Substitutions in a minibinder against a high-potential iron-sulfur protein

The target is a high-potential iron-sulfur protein from Verrucomicrobiota.

Target sequence: MNNRRQFLSRLVAGVPATMAGLAIAQTPPPPPVVKLEESDPVAMALGYKTDTTKVDSTKYPQHKPDQICADCALLTGAVKDGYAPCSAFGNKLVTEKGWCSVYVKRPEPAK

Starting binder sequence: QDRSRSRWYRLTIVIWRNKDDPNSYDYNAVVIRRDGRRETFTVDVRRKSRNTFEATVERRGRRMRFTFNFDPDKGEPQAFTIRFRFPPQ

All structures and effects on binding described here are computed from models of the complex, and none has been measured.

The first trial makes Asp35Tyr and Gly36Ile in a binder loop. Asp35 grazes the target's Pro107, while Gly36 lies near its Ala73, Val104, Lys105 and Pro107. The pair is predicted to weaken binding, and the starting design remains the parent sequence. The variant has no reliable placement on the target. Two bulky side chains may crowd this spot, or the loop may need the flexibility of glycine.

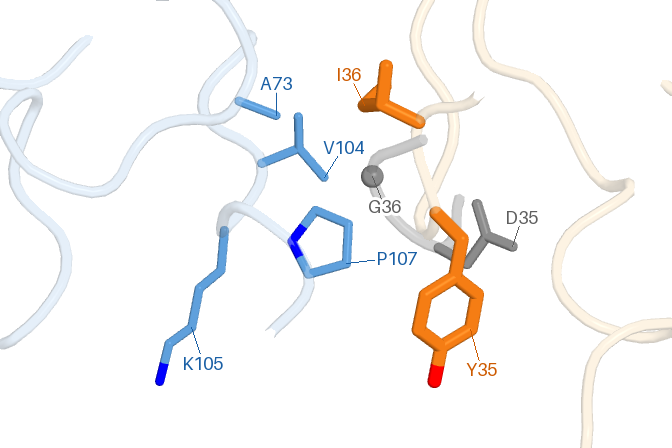
Gly36Ile and Asp35Tyr overlaid on the parent pose near the target's Ala73, Val104, Lys105 and Pro107, with old side chains gray, new ones orange and target residues blue. These views use one predicted model apiece and draw its polar contacts as dashes; the text follows the consensus of the predictions, so the two can differ.

The second trial combines Arg37Lys with Arg38Asp. Arg37 brushes the target's Pro107, and Arg38 hydrogen-bonds to the backbone of its Ala73 and Leu74. Computed binding goes down sharply, and the model finds no convincing pose. Arginine can donate hydrogen bonds to backbone carbonyls, which a short, negatively charged aspartate cannot do. That is a plausible cause, though Lys37 may contribute.

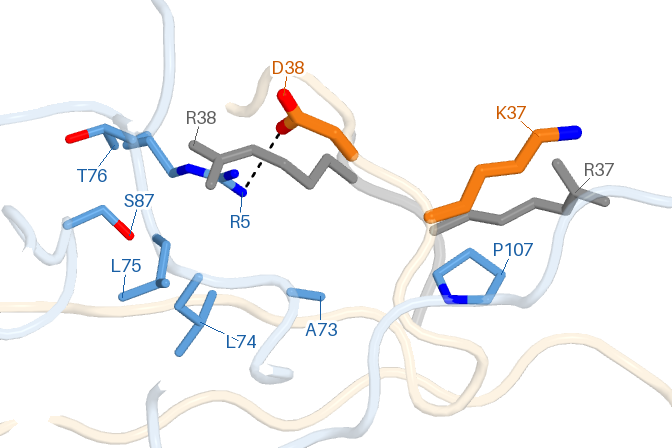
Arg38Asp and Arg37Lys with the target's Ala73, Leu74 and Pro107.

Arg10Met and Gly36Leu come next. The binder's Arg10 hydrogen-bonds to the backbone of the target's Tyr103, and Gly36 sits lightly against the target around Val104. Predicted binding falls steeply, leaving the placement uncertain. Methionine cannot replace arginine as a donor, and leucine again puts bulk at position 36, so either substitution could be responsible.

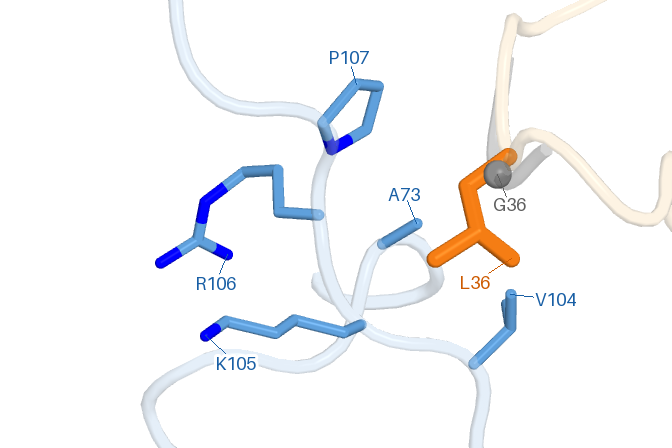
Gly36Leu overlaid on the parent pose beside the target's Ala73, Val104 and Pro107.

The fourth trial pairs Val30Ala with Pro77Asn. Val30 rests on the target's Ala88, and Pro77 on its Pro41. Together the substitutions are predicted to weaken binding greatly, and no dependable pose emerges. Trimming one side chain and making the other polar probably erodes two nonpolar contacts at once.

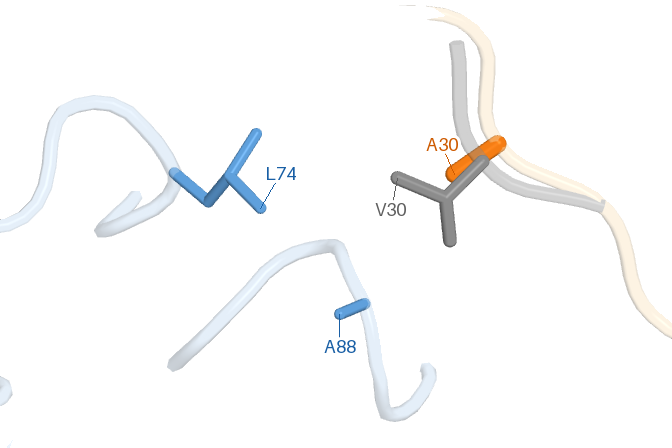
Val30Ala overlaid on the parent pose with the target's Leu74 and Ala88.

In the fifth trial, Ala29Asp changes a residue of the binder's second strand that has no persistent contact with the target. Computed binding goes up markedly, and the variant becomes the parent sequence. Asp29 has no persistent contact either, but the binder moves. Its Arg10 now lies against the target's Val102 and hydrogen-bonds to that residue's backbone, and Arg37 settles on the target's Pro107, while Ile32 leaves Val102. The benefit appears indirect, since no contact of Asp29 explains it.

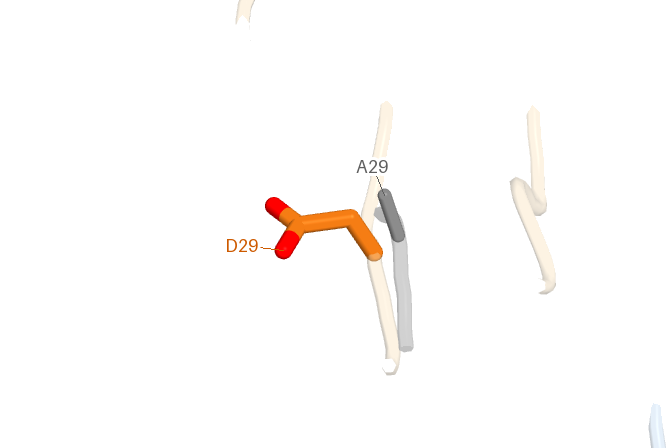
Ala29Asp, with no target residue near enough to be drawn.

The sixth trial introduces Val14Leu and Arg33Tyr. Val14, on the first strand, nestles against Val42, Ala45 and Leu46 of a target helix, whereas Arg33 only skims the target's Val104. Binding is predicted to be much weaker, with no trustworthy pose, and the parent sequence is kept. Leucine may be too long for the space valine fills, although the effect of Tyr33 cannot be separated.

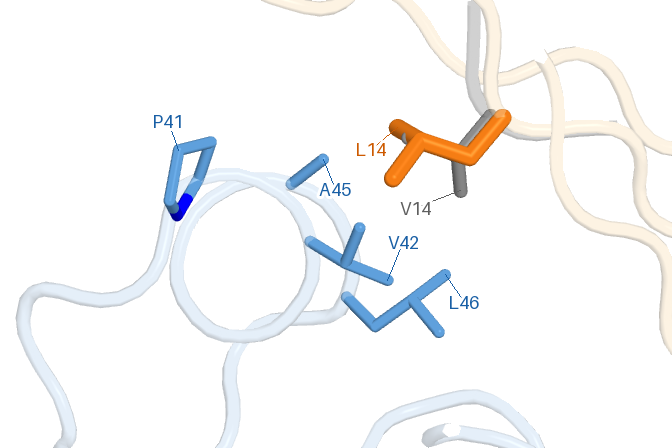
Val14Leu overlaid on the parent pose against the target's Val42, Ala45 and Leu46.

Arg38Glu and Pro77Ala follow. In the parent sequence, Arg38 hydrogen-bonds to the backbone of the target's Ala73, and Pro77 lies against its Pro41. Computed binding drops heavily, and the complex cannot be placed with confidence. Glutamate is longer than aspartate but is no more a donor, and alanine offers less surface than a proline ring. Both may matter.

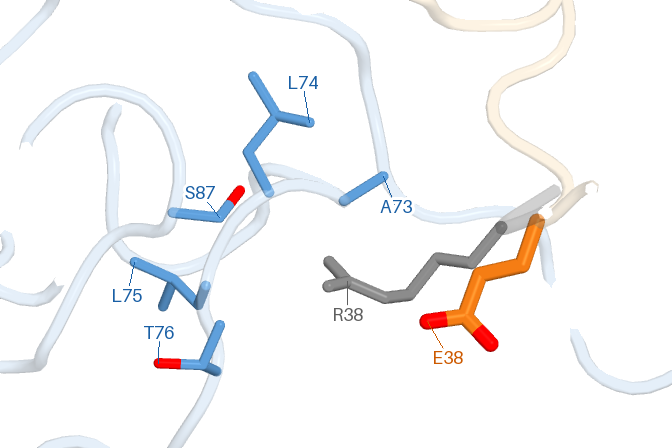
Arg38Glu with the target's Ala73, Leu74, Leu75, Thr76 and Ser87.

The eighth trial makes Val14Tyr alone, replacing the side chain that meets the target's Val42, Ala45 and Leu46. The substitution is predicted to weaken binding severely, and no credible pose remains. Here the effect belongs to one position. Since the leucine variant also fares badly, excess size or the loss of valine's branched, strand-favoring shape is a likelier explanation than the hydroxyl group alone.

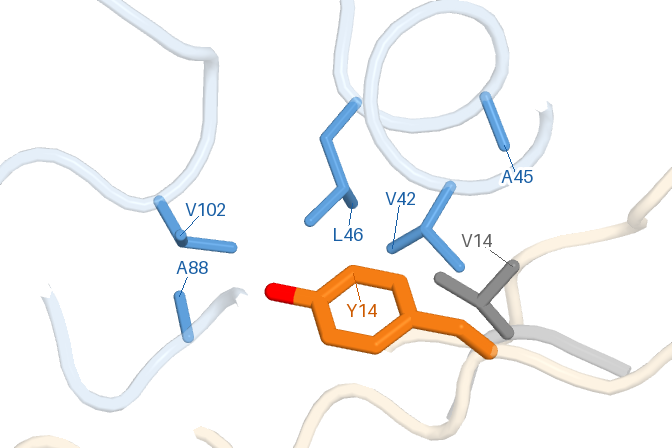
Val14Tyr overlaid on the parent pose among the target's Val42, Ala45, Leu46, Ala88 and Val102.

The ninth trial joins Val30Gln to Arg33Glu. Val30 now contacts the target's Leu74 as well as Ala88, and Arg33 grazes its Val104. Computed binding goes down a long way. Neither new residue keeps a lasting contact, and the binder shifts. Its Trp16 reaches the target's Pro41 and its Pro77 reaches Ala45, but Ile32 and Arg37 lose the target's Val104 and Pro107. A polar amide probably suits the nonpolar patch poorly, though the charge reversal could also be responsible.

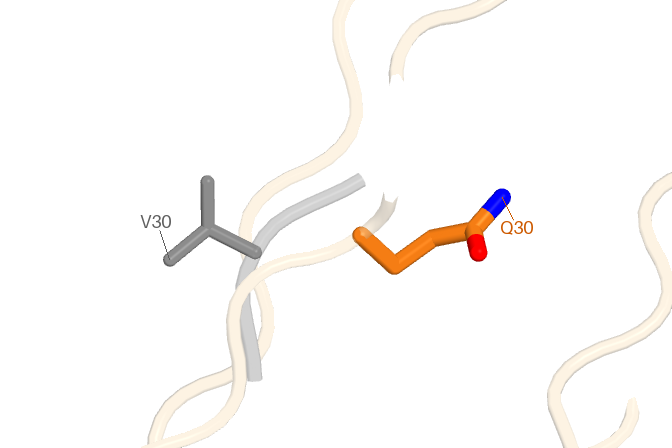
Val30Gln, with the old binder overlaid on the new pose and no target residue close enough to show.

Asp35Gln is the sole substitution in the tenth trial, at a residue lightly touching the target's Lys105 and Pro107. The predicted result is far weaker binding. Gln35 brushes only Pro107, and in the altered pose the binder loses Arg10's packing on the target's Val102 and Arg38's hydrogen bond to Ala73. Aspartate may help through attraction to Lys105 or by shaping the loop.

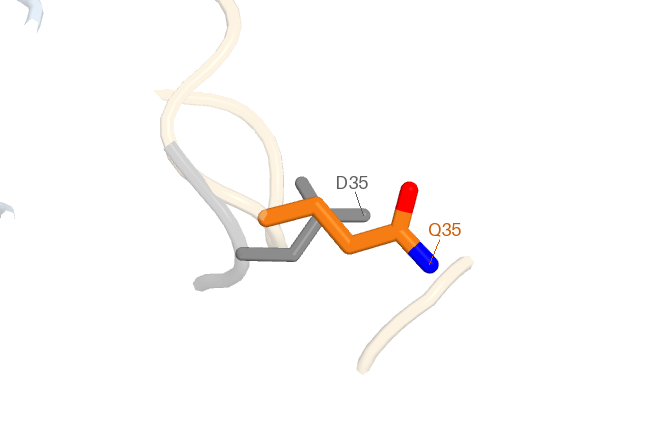
Asp35Gln, with no target residue within drawing range.

The eleventh trial tests Arg33Glu by itself, where the arginine has only a glancing contact with the target's Val104. Computed binding goes down steeply. Glu33 comes to lie on the target's Leu74, but the binder's Val30 loses Leu74 and Ala88, and its Asn28 loses a hydrogen bond to the Ala88 backbone. The charge reversal seems to unseat the second strand. It may therefore account for much of the ninth trial's loss.

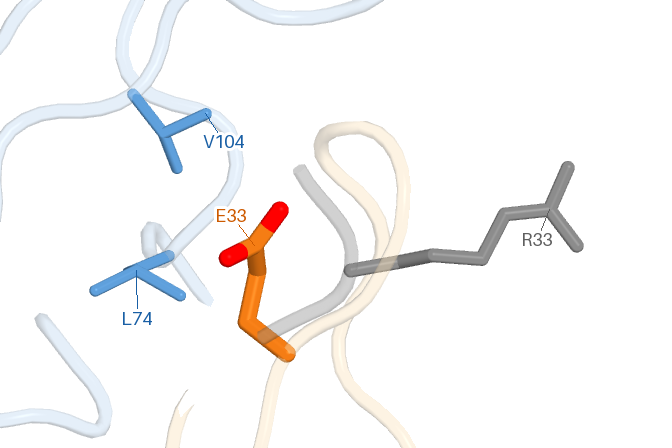
Arg33Glu with the target's Leu74 and Val104.

The twelfth trial makes Val30Leu and Asp35Asn. Val30 lies on the target's Leu74 and Ala88, and Asp35 skims its Lys105 and Pro107. The combination is predicted to weaken binding substantially. Leu30 keeps Ala88 but trades Leu74 for Val102, and Asn35 grazes Ala73, Val104 and Pro107. The binder's Trp16 gains the target's Pro41, while Arg10, Ile32 and Arg37 lose their packing on Val102, Val104 and Pro107, respectively. Leucine may displace the strand, but every replacement of Asp35 so far has also removed a negative charge.

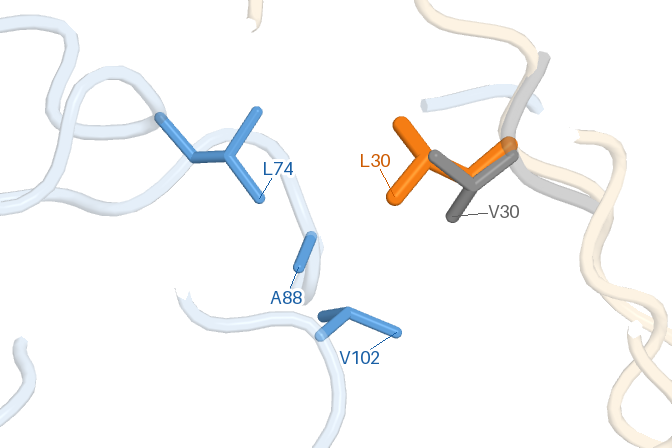
Val30Leu with the target's Leu74, Ala88 and Val102, the old binder overlaid on the new pose.

Tyr25Phe and Arg46Gln, in the thirteenth trial, alter two binder strand residues with no sustained target contact. Computed binding goes up, and both pass into the parent sequence. The new side chains also make no sustained contact, but the pose adjusts so that the binder's Trp16 meets the target's Pro41. That contact also appears in variants that fare badly, so it does not by itself explain the gain, and neither substitution can be singled out.

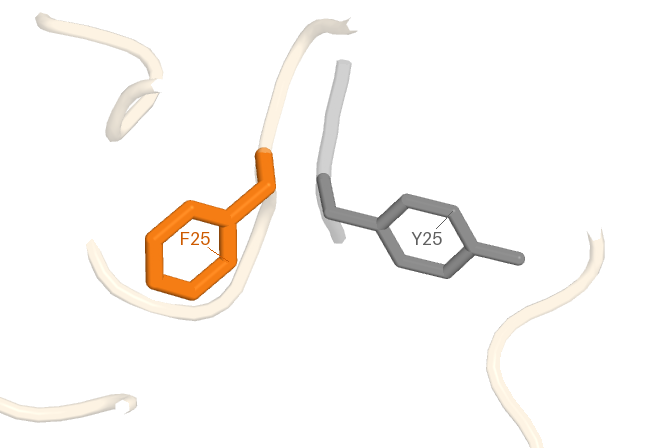
Tyr25Phe, with no target residue near enough to appear.

The fourteenth trial combines Val14Phe and Pro77Ile. Val14 sits against the target's Val42, Ala45 and Leu46, and Pro77 against its Pro41 and Met44. Binding is predicted to weaken drastically, and the pose becomes unreliable. Both replacements are hydrophobic, which suggests that shape matters along this helix. Phenylalanine fits the pattern of larger residues faring badly at position 14, though losing the rigid proline may add to the cost.

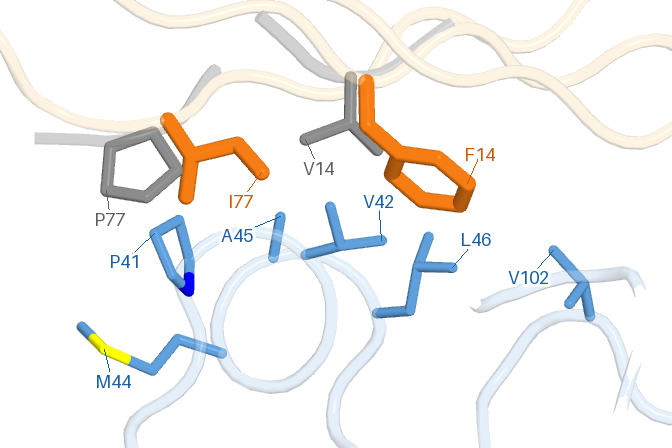
Val14Phe and Pro77Ile overlaid on the parent pose along the target's Pro41, Val42, Met44, Ala45 and Leu46.

Next, Arg33Glu is paired with Arg34His, both at residues that just reach the target's Val104. Computed binding falls considerably. Glu33 still grazes Val104, His34 has no regular contact, and the binder's Arg37 slips off the target's Pro107 as the pose moves. The result agrees with that of Arg33Glu alone and says little about histidine.

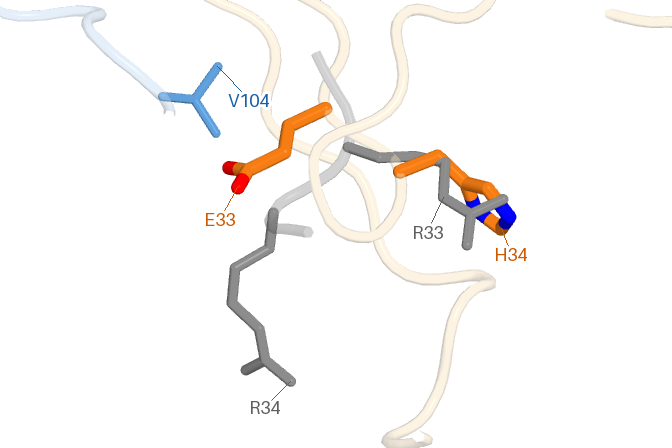
Arg33Glu and Arg34His beside the target's Val104.

The sixteenth trial makes Thr12Ile and Ala79Arg. Thr12 rests on the target's Val102, and Ala79, on the sixth strand, scarcely reaches its Ala45. The pair is predicted to strengthen binding and is carried into the parent sequence. Ile12 keeps the Val102 contact, while Arg79 lies along the target's Leu46 and hydrogen-bonds to its Ser101. The binder's Ile32 regains Val102, although Arg10 loses both interactions with that residue and Val30 leaves Leu74. Isoleucine plausibly gives valine a more nonpolar partner, and arginine has the length to cover a leucine and still reach a polar group. Their separate shares are unknown.

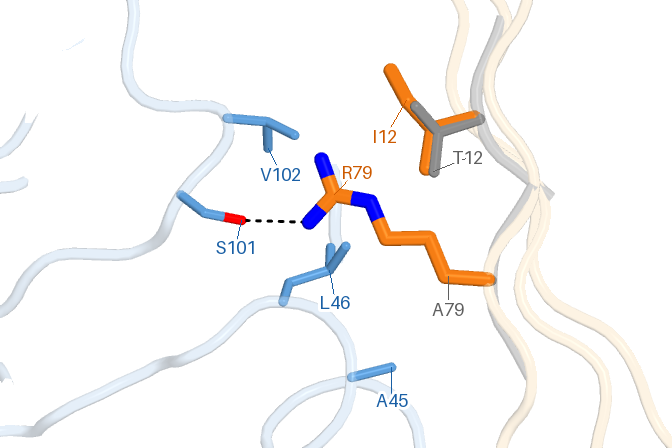
Ala79Arg and Thr12Ile with the target's Ala45, Leu46, Ser101 and Val102, the old binder overlaid on the new pose.

The seventeenth trial introduces Asp29Thr and Thr40Tyr. In the current pose, Asp29 lightly touches the target's Asn2, Asn3, Arg4 and Ser87, and Thr40 brushes its Met1. Computed binding goes down, so the parent sequence stands. The binder shifts, with Tyr40 lying against Met1 and Thr29 grazing only Asn2 and Asn3. A negative charge near the target's Arg4 may be useful, which would also fit the earlier gain from Ala29Asp, but Tyr40 could equally be the cause.

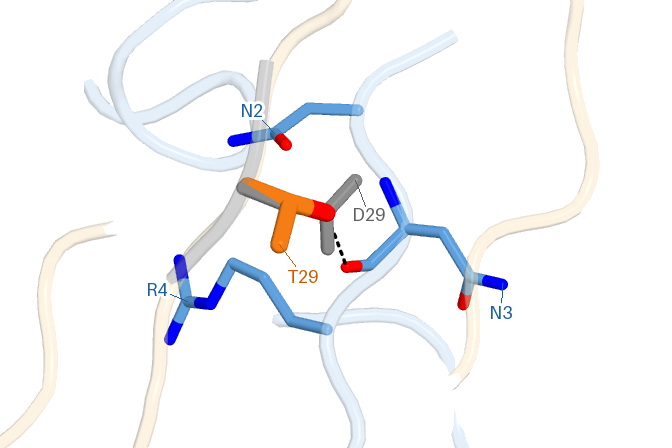
Asp29Thr near the target's Asn2, Asn3 and Arg4.

The best design overall comes from the sixteenth trial and carries Thr12Ile, Tyr25Phe, Ala29Asp, Arg46Gln and Ala79Arg. It is predicted to bind far more strongly than the starting design, and its interface is modelled with confidence.

Final binder sequence: QDRSRSRWYRLIIVIWRNKDDPNSFDYNDVVIRRDGRRETFTVDVQRKSRNTFEATVERRGRRMRFTFNFDPDKGEPQRFTIRFRFPPQ

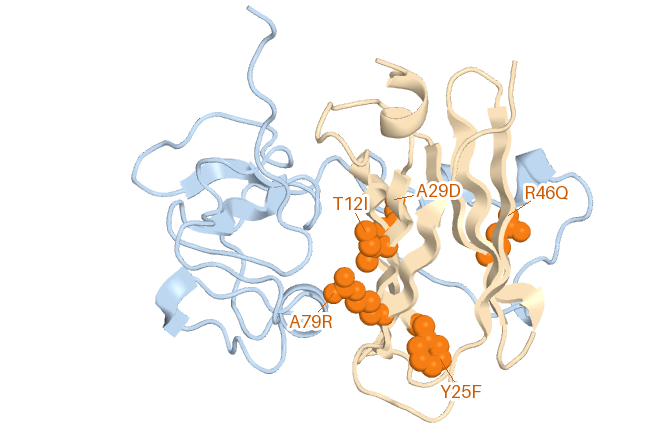
The final complex, with the target pale blue, the binder pale orange and side chains that differ from the start shown as orange spheres.

The predictions favor a binder that covers the target's nonpolar patches with closely fitting side chains. The target helix takes a compact valine at binder position 14 against Val42, Ala45 and Leu46, with Trp16 and Pro77 on Pro41. The target's Ala88, Leu74 and Val102 are covered by the binder's Val30, Ile32 and Ile12, all branched and hydrophobic. Around these, the binder's Asn28 hydrogen-bonds to the target's Arg5 and the Ala88 backbone, Arg79 spans Leu46 and Ser101, and Arg37 rests on Pro107. The binder's Tyr27 and Val43 meet the target's Gln6 and Asn2.

The predictions also favor aspartate at binder positions 29 and 35 and arginine at 33, despite their sparse contacts. They argue against larger side chains at 14, glutamate at 33 and neutral replacements at 35. On the weaker evidence of paired substitutions, they also discourage bulk at 36, acidic residues at 38, and replacing Val30 or Pro77.